The starting design is a nanobody, a single antibody domain, and it meets its target mostly through the long third loop, CDR3. The target is a DUF971 domain-containing protein from Burkholderiales. Everything below, structures and outcomes alike, is computed; nothing has been measured at the bench.

Target sequence: MIEELLIDQQREVLTLRLEDGRRIDLPDAMLRASCKCAFCESGRRKGEPPLVAEGTHIVGWESMGAAIHLKFSDGHARGIYPYPYLLTLAEAQATELPTAP
Starting nanobody sequence: QVQLQESGGGLVQAGSSLRLACAATGSIGIPDSMGWYRQAPGKQRGMVAIITIGGGTIYADSVKGRFTISRDNAKNTVYLQMNSLKPEDTATYYCHARLIRVRGNIIRIRHYWGQGTQVTVSS

Modelled complex:
């Protein structure tokens, strides 16, 4: 289970801390590319996934129970990320990140 | 220090009712959800019912229509009304609370569990 989320604006990542002590960094740009709002999903069905500009980062957020609403520097503000989905994204990264000290 | 205390378990005949209660003690604020899980011998712990701070409820299919979850936010207490009990409902029932705290750019999630209360339903 996730015990902490850190919106790390300086590193432009969302850091998850898990109950087993692992810390996983999800890059802001990857989160933008992974948005599952109706707009982004419709684009994917048409072969037009979200285009993510270099330097895309989180500029706003709101806690919504077991989900987080993220707003990005490109003006996209439709993305709601349930915690299970965040864990799915973490697992989909090619390798486990090192445990931070 | 947060503690969850369950009460209301026991041994009853099939078709009977029980009411479980779980009170949160300590300085925790208002949990964003509270609920009940159960574990029968040889089985994994499973969700029974969850109630959110806004009053939304979720039930396991096996208990829908028989069990009702309710919450008193002022007392940080959750209740489970269990009607038409079946031998298959025999389990240890655990209270659960999820607390979400936001401080600036940090969201902390705490999970609290009770010690469990036994419910035994005889044929």
């Amino acid at each position: 289970m996730i015990e902490e989320l850190l919106i790390d604006q300086q590193r432009e990542v969302l850091t998850l801390r898990l109950e087993d002590g692992r810390r996983i960094d999800l890059p802001d740009a990857m989160l933008r590319a992974s948005c599952k709002c109706a707009f982004c999903e419709s684009g994917r069905r048409k072969g037009e996934p979200p285009l993510v500009a270099e330097g895309t980062h989180i500029v706003g957020w709101e806690s919504m129970g077991a989900a987080i609403h993220l707003k990005f520097s490109d003006g996209h503000a439709r993305g709601i990320y349930p915690y299970p989905y965040l864990l799915t994204l973490a697992e989909a990264q090619a390798t486990e990140l090192p445990t931070a000290p | 220090q947060v503690q969850l205390q369950e009460s209301g378990g026991g041994l009853v005949q099939a078709g009977s009712s029980l009411r479980l209660a779980c009170a949160a003690t300590g300085s925790i604020g208002i949990p964003d959800s509270m609920g009940w899980y159960r574990q029968a011998p040889g089985k994994q712990r499973g969700m029974v019912a969850i109630i959110t701070i806004g009053g939304g409820t979720i039930y396991a299919d096996s208990v829908k229509g028989r069990f009702t979850i309710s919450r008193d936010n002022a007392k940080n207490t959750v209740y489970l009304q269990m009607n038409s009990l079946k031998p298959e409902d025999t389990a240890t029932y655990y209270c659960h609370a999820r607390l979400i705290r936001v401080r600036g750019n940090i969201i902390r999630i705490r999970h609290y569990w009770g010690q469990g209360t036994q419910v035994t339903v005889s044929s």

Numbering runs straight along each chain, not by an antibody scheme. In the starting model, the binder's CDR3 lies beside the target strand that holds Glu3 to Ile7, and backbone hydrogen bonds link binder residues 105, 107 and 109 to the target's Ile7, Leu5 and Glu3. The binder's Asn105 side chain adds a hydrogen bond to the backbone of the target's Ile7. Binder Arg108 forms a salt bridge with the target's Glu4, and several binder isoleucines cover the greasy patches around it. Each trial changes the best design so far, called the baseline.

## Trial 1

Problem: Assume Asn105Asp/Ile106Val/Ile107Leu were introduced, three neighbouring swaps in the middle of CDR3. Is binding to the target predicted to drop?

Solution: Yes, it's predicted to drop, and by a large margin, so the baseline stays. In the baseline, binder Asn105 holds the target's Ile7 through backbone and side chain, Ile106 rests against the target's Glu4 and Leu6, and Ile107 pairs with Leu5 while also covering Ile68. With the swaps, the model finds no docked arrangement it can trust. Asp105 trades a neutral amide for a negative charge, which may be part of the trouble, but the three swaps can't be separated here.

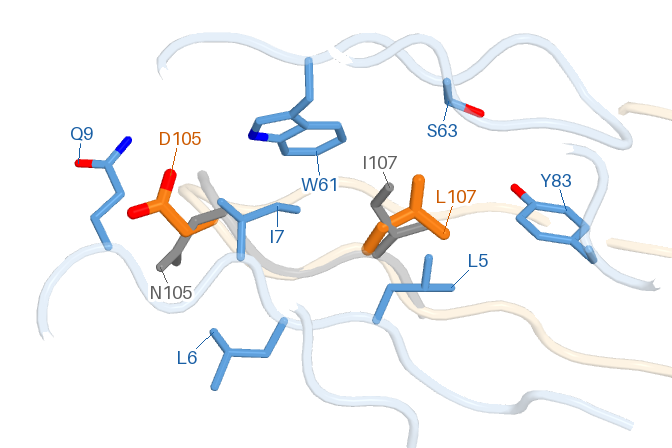
Close-up of Asn105Asp and Ile107Leu, old side chains gray and new ones orange, with target residues including Leu5, Ile7 and Trp61 in blue. Only one of the repeated predictions is pictured each time, with dashes for its possible hydrogen bonds; the text counts only contacts that most of the models share.

## Trial 2

Problem: Say we engineered Asn105Leu/Ile106Gln/Ile109Tyr into the binder, again all in CDR3. Gain, loss, or no real change in binding?

Solution: Loss, and a large one by prediction; the baseline is unchanged. Ile109 is a busy binder residue: it pairs with the target's Glu3 through the backbone and touches Ile2, Glu4 and Tyr83 as well. The variant has no dependable pose, so its new contacts can't be read. One plausible contributor is Leu105, whose greasy side chain can't make the hydrogen bond that Asn105 gives to the backbone of the target's Ile7.

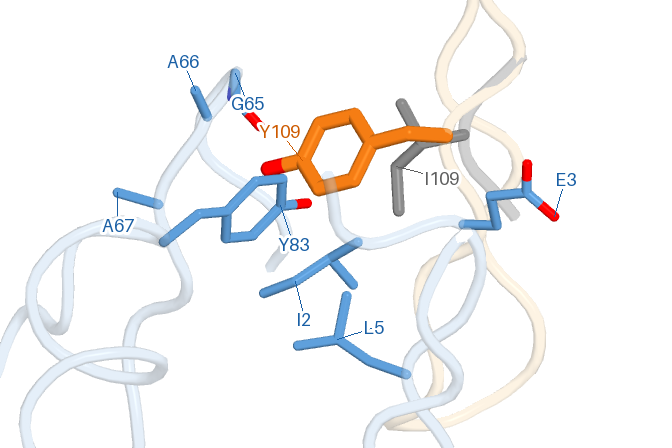
Close-up of Ile109Tyr, the variant laid onto the earlier design's pose, with target residues including Ile2, Glu3 and Tyr83.

## Trial 3

Problem: Is binding to the target enhanced by the Asn105Lys/Ile106Thr/Ile109Ser variant, which touches the same three CDR3 positions?

Solution: No, it's predicted to be greatly diminished, and the baseline holds. Once more the model can't place the variant with confidence. The baseline has isoleucine at 106, against the target's Glu4 and Leu6, and at 109, near Ile2 and Tyr83. Threonine and serine are smaller and more polar, so they probably cover those neighbours less well. Lys105 changes at the same time, so the blame stays shared.

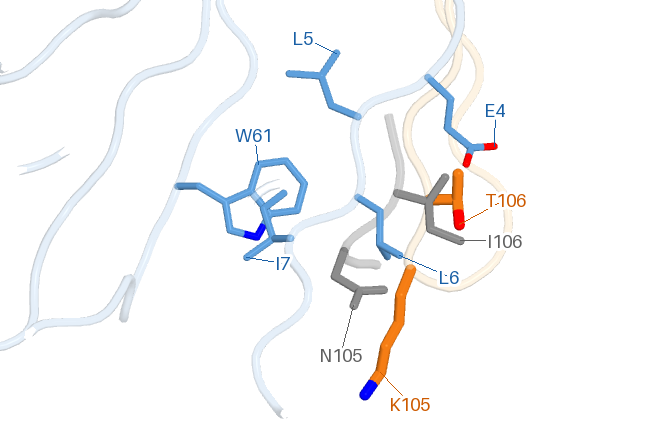
Close-up of Asn105Lys and Ile106Thr, the variant laid onto the earlier design's pose, with target residues including Glu4, Leu6 and Ile7.

## Trial 4

Problem: Would swapping the baseline for the Arg98Ser/Val102Arg/Ile107Tyr variant improve our hit against the target? These swaps are spread along CDR3.

Solution: No, it's a setback, predicted to be a large one, and the baseline remains. Before the swaps, binder Arg98 lies against the target's Ala66, Val102 only grazes Ser63, and Ile107 sits on Leu5 and Ile68 while its backbone pairs with Leu5. Afterwards no reliable pose emerges. Tyrosine is much bulkier than isoleucine, so position 107 may be too snug for it, though the other two swaps could matter as well.

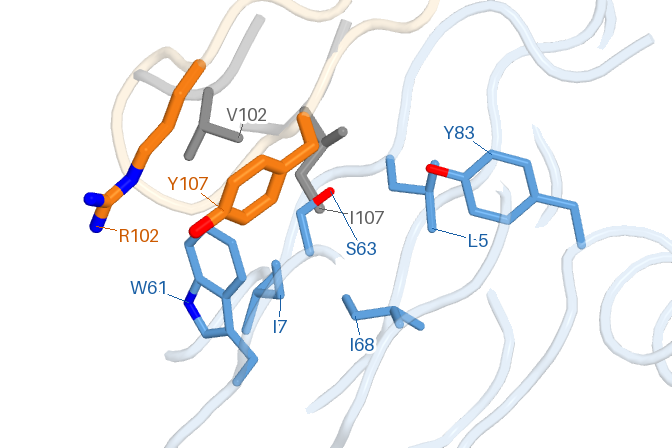
Close-up of Val102Arg and Ile107Tyr, the variant laid onto the earlier design's pose, with target residues including Leu5, Ser63 and Ile68.

## Trial 5

Problem: Can Ile30Ser/Asp32Asn/Ser33Ala be regarded as beneficial for engagement of the target? All three swaps lie in CDR1, the first loop.

Solution: Yes, the set is predicted to be beneficial, and all three swaps carry forward into a new baseline. The direct contacts are modest. Residue 30 has no lasting contact before or after, residue 32 stays at the fringe of the target's Gly65, and Ala33 now just reaches Gly65 and Ala66. Elsewhere, binder Thr52 settles on the target's Gly65 and Ile58 on Pro82, while Ile109 lets go of Ile2. Asp32Asn also removes a negative charge, but the contacts don't show which swap helps.

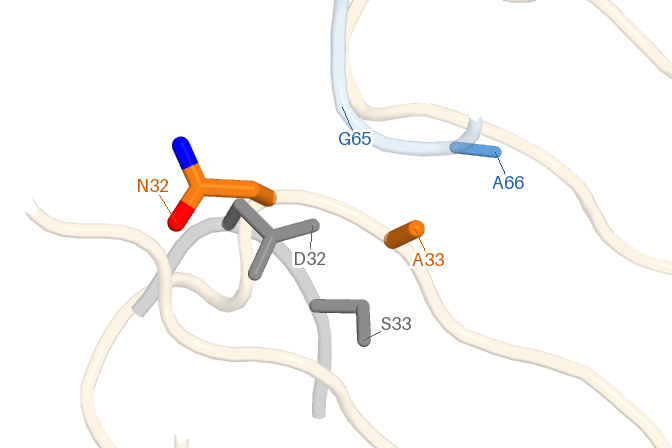
Close-up of Asp32Asn and Ser33Ala, with the target's Gly65 and Ala66.

## Trial 6

Problem: Assume Ile50Ser/Arg98Lys/Asn105Ile were introduced, one swap in CDR2 and two in CDR3. Is binding to the target predicted to drop?

Solution: Yes, it's predicted to drop steeply, and the baseline stays. In this baseline, binder Ile50 skims the target's Ala66 and Pro84, Arg98 lies against Tyr83, and Asn105 touches Ile7 and Trp61 besides its hydrogen bonds to Ile7. The variant yields no pose worth trusting. Ile105, like the leucine tried there earlier, has no polar group to replace asparagine's side-chain hydrogen bond, which may explain part of the fall.

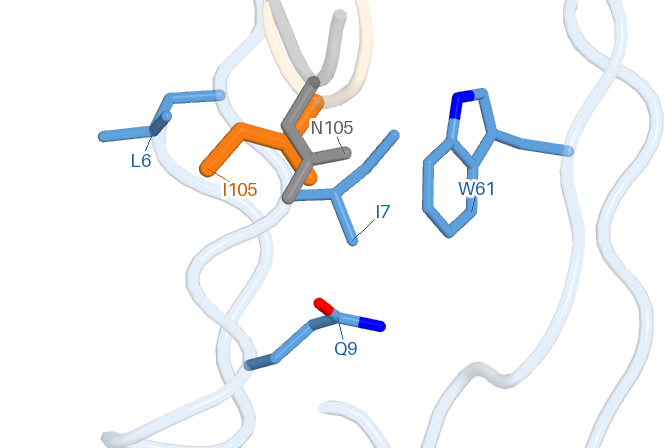
Close-up of Asn105Ile, with the target's Leu6, Ile7, Gln9 and Trp61.

## Trial 7

Problem: Say we engineered Arg98Met into the binder, a single swap near the start of CDR3. Gain, loss, or no real change in binding?

Solution: Gain, by prediction, and since the swap is alone, the credit is its own. Met98 joins the baseline. The binder's Arg98 had been resting on the target's Tyr83; Met98 rests on Ala66 instead. Methionine is uncharged and greasy, so it probably suits a small nonpolar neighbour better than arginine, which has a charge to satisfy and no acidic partner among its contacts here.

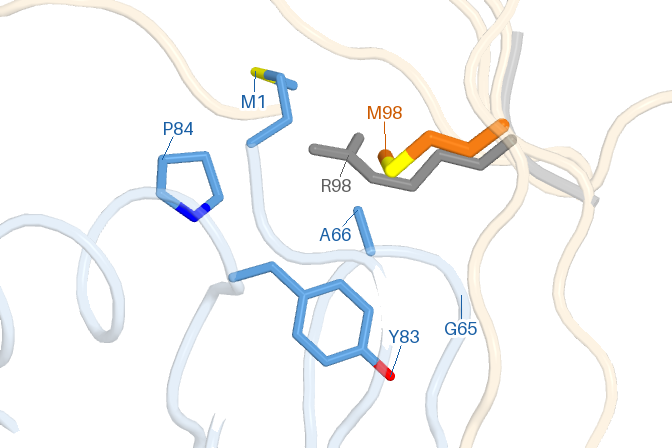
Close-up of Arg98Met, with target residues including Ala66, Tyr83 and Pro84.

## Trial 8

Problem: Is binding to the target enhanced by the Ile50Arg/Ile58Leu/Asn105Gln variant, with two swaps in CDR2 and one in CDR3?

Solution: No, it's predicted to be much diminished, so the baseline is kept. This time the pose is readable. Gln105 keeps both hydrogen bonds to the target's Ile7 and adds contacts with Gln9 and Trp61, so position 105 looks busier, not poorer. CDR2 fares differently: Arg50 moves from the target's Pro84 to Ala66, and Leu58 loses its hold on Pro82. A charged arginine in a nonpolar spot may be costly, but the contacts don't settle the matter.

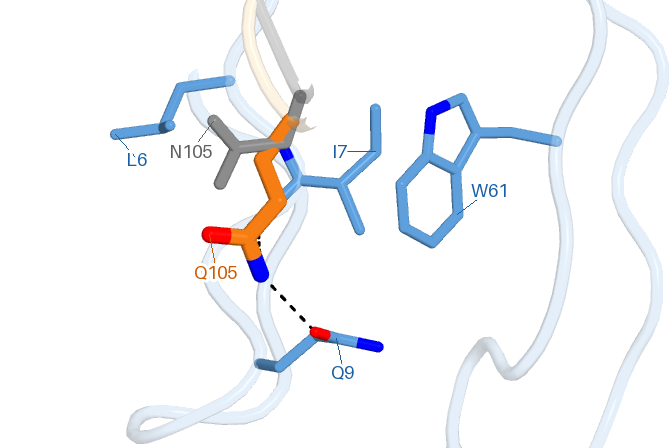
Close-up of Asn105Gln, with the target's Leu6, Ile7, Gln9 and Trp61.

## Trial 9

Problem: Would swapping the baseline for the Gly56Arg variant improve our hit against the target? Residue 56 is in CDR2.

Solution: No, it's a lateral change by prediction, and the baseline stays as it is. Gly56 has no lasting contact with the target, while Arg56 reaches over to Met64. An extra contact doesn't guarantee a gain: methionine offers arginine's charge no opposite charge to pair with, which may be why so little comes of it.

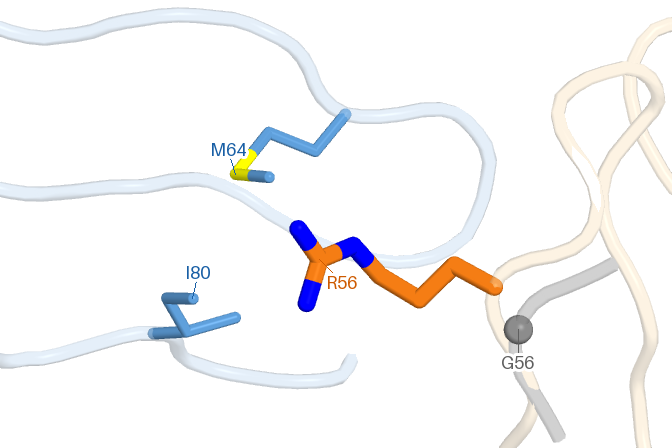
Close-up of Gly56Arg, with the target's Met64 and Ile80.

## Trial 10

Problem: Can Asn105Tyr/Ile109Arg/His111Leu be regarded as beneficial for engagement of the target? All three swaps are in CDR3.

Solution: No, the combination is predicted to be strongly detrimental, and the baseline stands. It replaces three working residues at once. Binder Asn105 bonds to the target's Ile7, Ile109 pairs with Glu3 and covers Leu5 and Tyr83, and His111 sits on Met1 while its side chain bonds to the backbone of Ile2. The variant can't be docked with confidence. Leucine at 111 can't form that side-chain hydrogen bond, one likely loss among several.

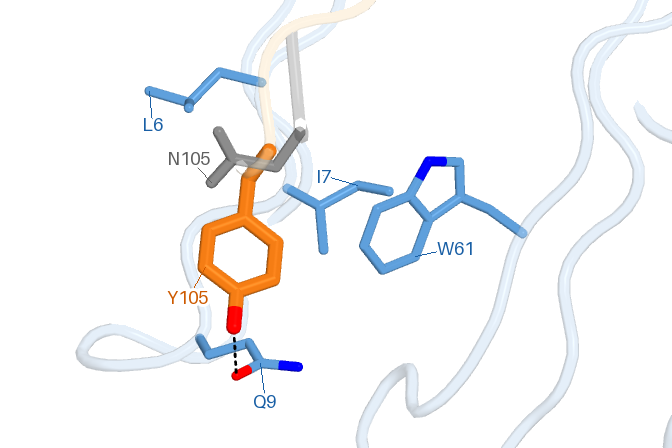
Close-up of Asn105Tyr, with the target's Leu6, Ile7, Gln9 and Trp61.

## Trial 11

Problem: Assume Ile58Phe were introduced on its own in CDR2. Is binding to the target predicted to drop?

Solution: No, it's predicted to stay level, and the baseline keeps its isoleucine. Ile58 sits on the target's Pro82. Phe58 keeps that contact and spreads to Ala66 and Ala67. Both side chains are greasy, so this nonpolar corner probably accepts either one, and the wider reach brings no predicted benefit.

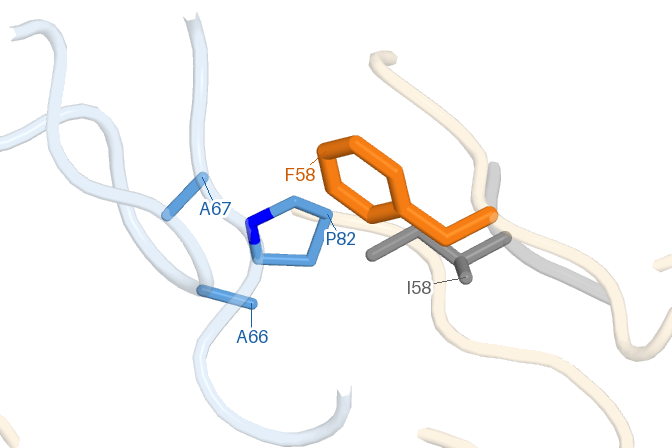
Close-up of Ile58Phe, with the target's Ala66, Ala67 and Pro82.

## Trial 12

Problem: Say we engineered Gly104Met into the binder, in CDR3 next to Asn105. Gain, loss, or no real change in binding?

Solution: No real change is predicted, and the baseline is untouched. Gly104 comes only loosely near the target's Trp61, and Met104 does no better. Methionine brings far more greasy surface than glycine, but with no firm contact, that surface probably has little to act on.

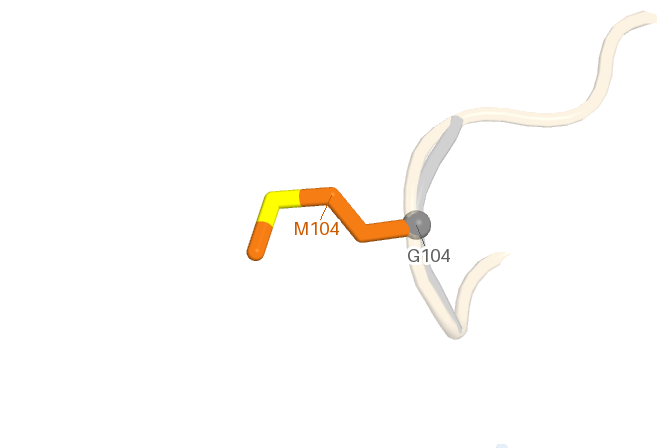
Close-up of Gly104Met, with no target residue close enough to be drawn.

## Trial 13

Problem: Is binding to the target enhanced by the Ile106Val variant, a single swap in mid-CDR3?

Solution: No, it's essentially unaltered by prediction, and the baseline keeps Ile106. Isoleucine and valine both rest against the target's Glu4. Valine is only slightly smaller and just as nonpolar, which fits the level result. The same swap was part of the first trial's losing trio, so its partners there, Asn105Asp and Ile107Leu, now look more suspect.

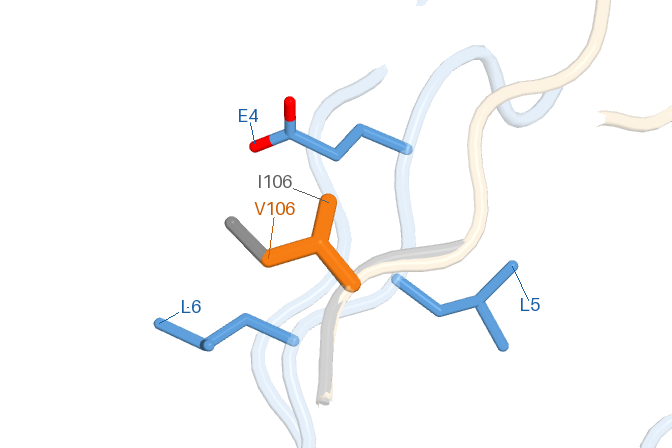
Close-up of Ile106Val, with the target's Glu4, Leu5 and Leu6.

## Trial 14

Problem: Would swapping the baseline for the Asn105Gly/Ile106Ser/His111Asn variant improve our hit against the target? All three swaps are in CDR3.

Solution: No, it's a setback by prediction, and the baseline remains. Gly105 keeps the backbone pairing with the target's Ile7 but, having no side chain, loses the second hydrogen bond. Ser106 shifts from the target's Glu4 to Leu6. Asn111 keeps the contacts with Met1 and Ile2 and adds a hydrogen bond to Glu19, and binder Ile109 regains Ile2. The lost bond at 105 is a reasonable suspect, though Ser106 may share the blame.

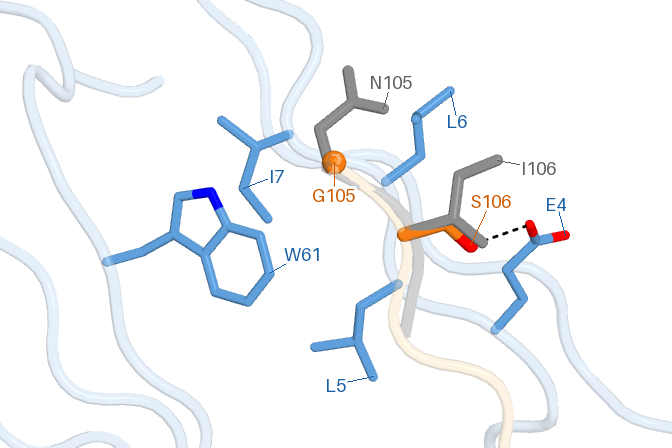
Close-up of Asn105Gly and Ile106Ser, with target residues including Glu4, Leu6 and Ile7.

## Trial 15

Problem: Can Thr52Tyr/His96Trp/Ile106Thr be regarded as beneficial for engagement of the target? The first swap is in CDR2, the others in CDR3.

Solution: No, the set is predicted to be highly detrimental, and the baseline stays. Many contacts actually appear: Tyr52 moves from the target's Gly65 to Ala66, Trp96 settles on Met1, and binder Met98 and Ile100 both reach Tyr83. Asn105 also gains a hydrogen bond to Trp61, and Thr106 still touches Glu4. On the other side, binder Ile50 and Ile58 lose Pro84 and Pro82. Two bulky aromatic rings may disturb the fit, but the contacts alone don't explain so large a fall.

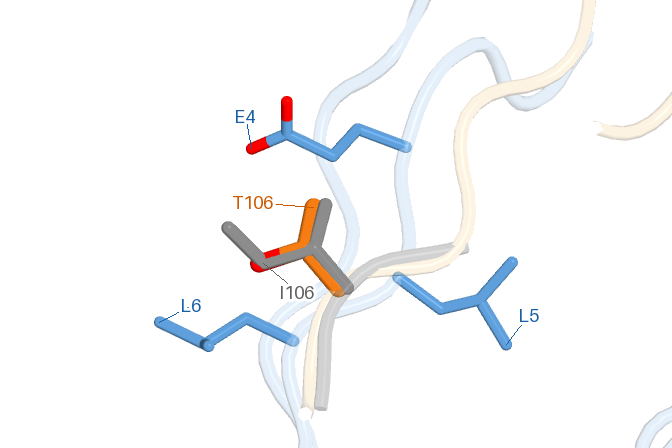
Close-up of Ile106Thr, with the target's Glu4, Leu5 and Leu6.

## Trial 16

Problem: Assume Met98Val/Asn105Lys/His111Phe were introduced, all in CDR3. Is binding to the target predicted to drop?

Solution: Yes, it's predicted to drop, and the baseline holds. The whole binder shifts on the target. Val98 has no lasting contact, Lys105 pairs through its backbone with Gln9 instead of Ile7, and Phe111 leaves Met1 for a stretch from Ile2 to Leu5 plus Tyr83. Binder Ile107 now pairs with Ile7, while Ile50 and Ile58 lose their prolines and framework Tyr37 loses Met1. Phenylalanine's large greasy ring may favor the new position, but which swap drives the shift is unclear.

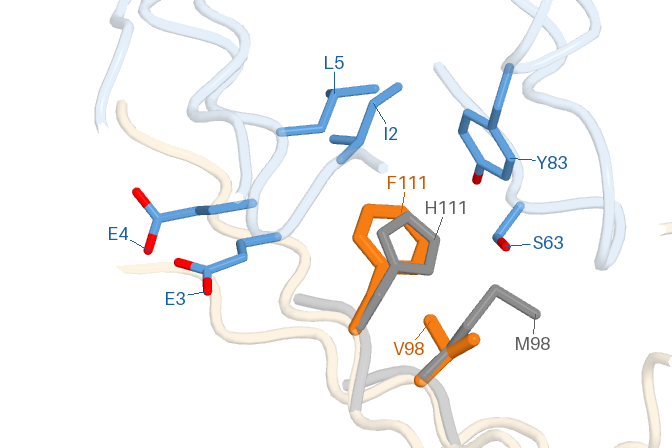
Close-up of Met98Val and His111Phe, the old binder laid onto the new pose, with target residues including Ile2, Glu3 and Tyr83.

## Trial 17

Problem: Say we engineered Ile58Phe/Val102Leu/Ile109Arg into the binder, one swap in CDR2 and two in CDR3. Gain, loss, or no real change in binding?

Solution: Loss, predicted to be large, and the baseline stays. The model gives no trustworthy pose. Phe58 was harmless alone, so suspicion moves to its partners. Val102 makes only slight contact with the target's Ser63, whereas Ile109 covers Leu5 and Tyr83 and pairs with Glu3. Arginine puts a charge where a greasy side chain had been, the likelier problem, though Leu102 isn't cleared.

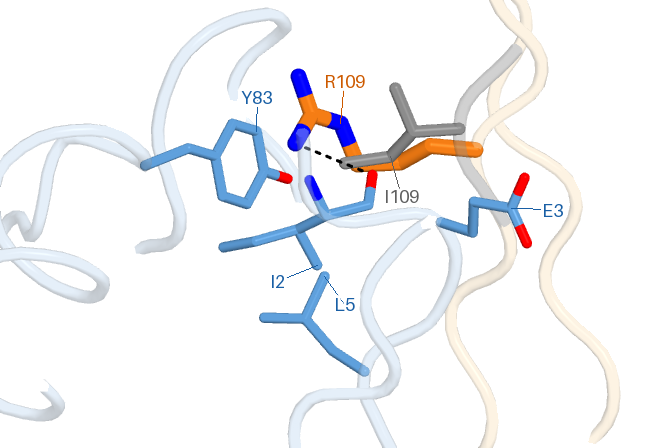
Close-up of Ile109Arg, with the target's Ile2, Glu3, Leu5 and Tyr83.

## Trial 18

Problem: Is binding to the target enhanced by the Ile58Tyr/Asn105Arg/Ile109Val variant, with one swap in CDR2 and two in CDR3?

Solution: No, it's diminished by prediction, and the baseline is kept. Tyr58 stays on the target's Pro82. Arg105 keeps the backbone pairing with Ile7 and spreads over Gln9 and Trp61, but its side chain no longer bonds to the backbone of Ile7. Val109 still pairs with Glu3 and touches Tyr83, yet loses Leu5, plausibly because valine is smaller. Met98 gains Tyr83. The losses at 105 and 109 can't be weighed separately.

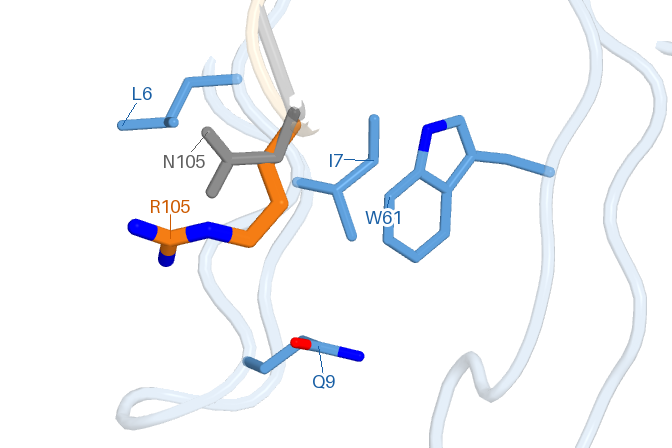
Close-up of Asn105Arg, with the target's Leu6, Ile7, Gln9 and Trp61.

## Where the design ends

The overall best is the baseline set in trial 7: the starting nanobody with Ile30Ser, Asp32Asn, Ser33Ala and Arg98Met. It is predicted to be far better than the start, and its modelled interface is confident.

Final nanobody sequence: QVQLQESGGGLVQAGSSLRLACAATGSIGSPNAMGWYRQAPGKQRGMVAIITIGGGTIYADSVKGRFTISRDNAKNTVYLQMNSLKPEDTATYYCHAMLIRVRGNIIRIRHYWGQGTQVTVSS

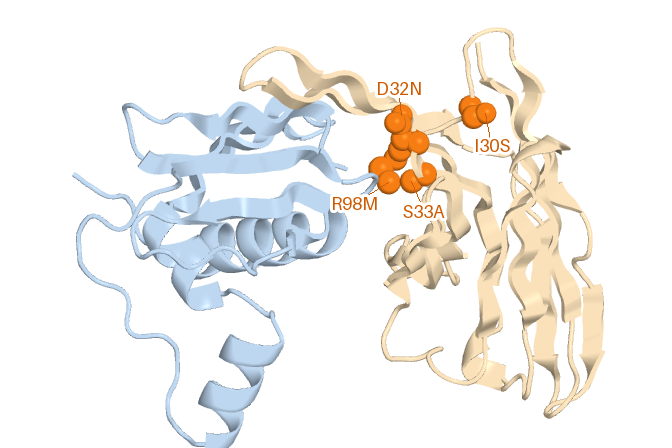
The whole final complex, target pale blue and binder pale orange, with the side chains that differ from the start as orange spheres.

## What this target wants

The predictions favor a CDR3 that lies along the target's Glu3 to Ile7 strand, with backbone pairing from binder residues 105, 107 and 109. At 105 they favor asparagine: every replacement came in a losing set. Keeping the hydrogen bonds isn't enough by itself, since the glutamine variant kept them and still fell, in company with two CDR2 swaps.

Positions 107 and 109 seem to want isoleucine. Leucine and tyrosine at 107, and tyrosine, serine, arginine and valine at 109, all sat in losing sets, though none was tried alone. Position 106 accepts valine as well as isoleucine; the polar replacements appeared only in losing company. His111 is best kept, with the same doubt. Arg108 was never changed, and its salt bridge with the target's Glu4 is a sensible thing to preserve.

At 98, an uncharged, flexible methionine beats arginine, the clearest single lesson here. In CDR2, greasy side chains at 50 and 58 suit the target's Pro84 and Pro82, and phenylalanine serves as well as isoleucine at 58. The CDR1 trio helps as a set, with its separate shares unknown.

The predictions advise against placing charge at 50 or 109, and against changing several CDR3 contact residues at once. They also warn against counting contacts as progress: new ones at 56 brought nothing, and some losing variants gained several.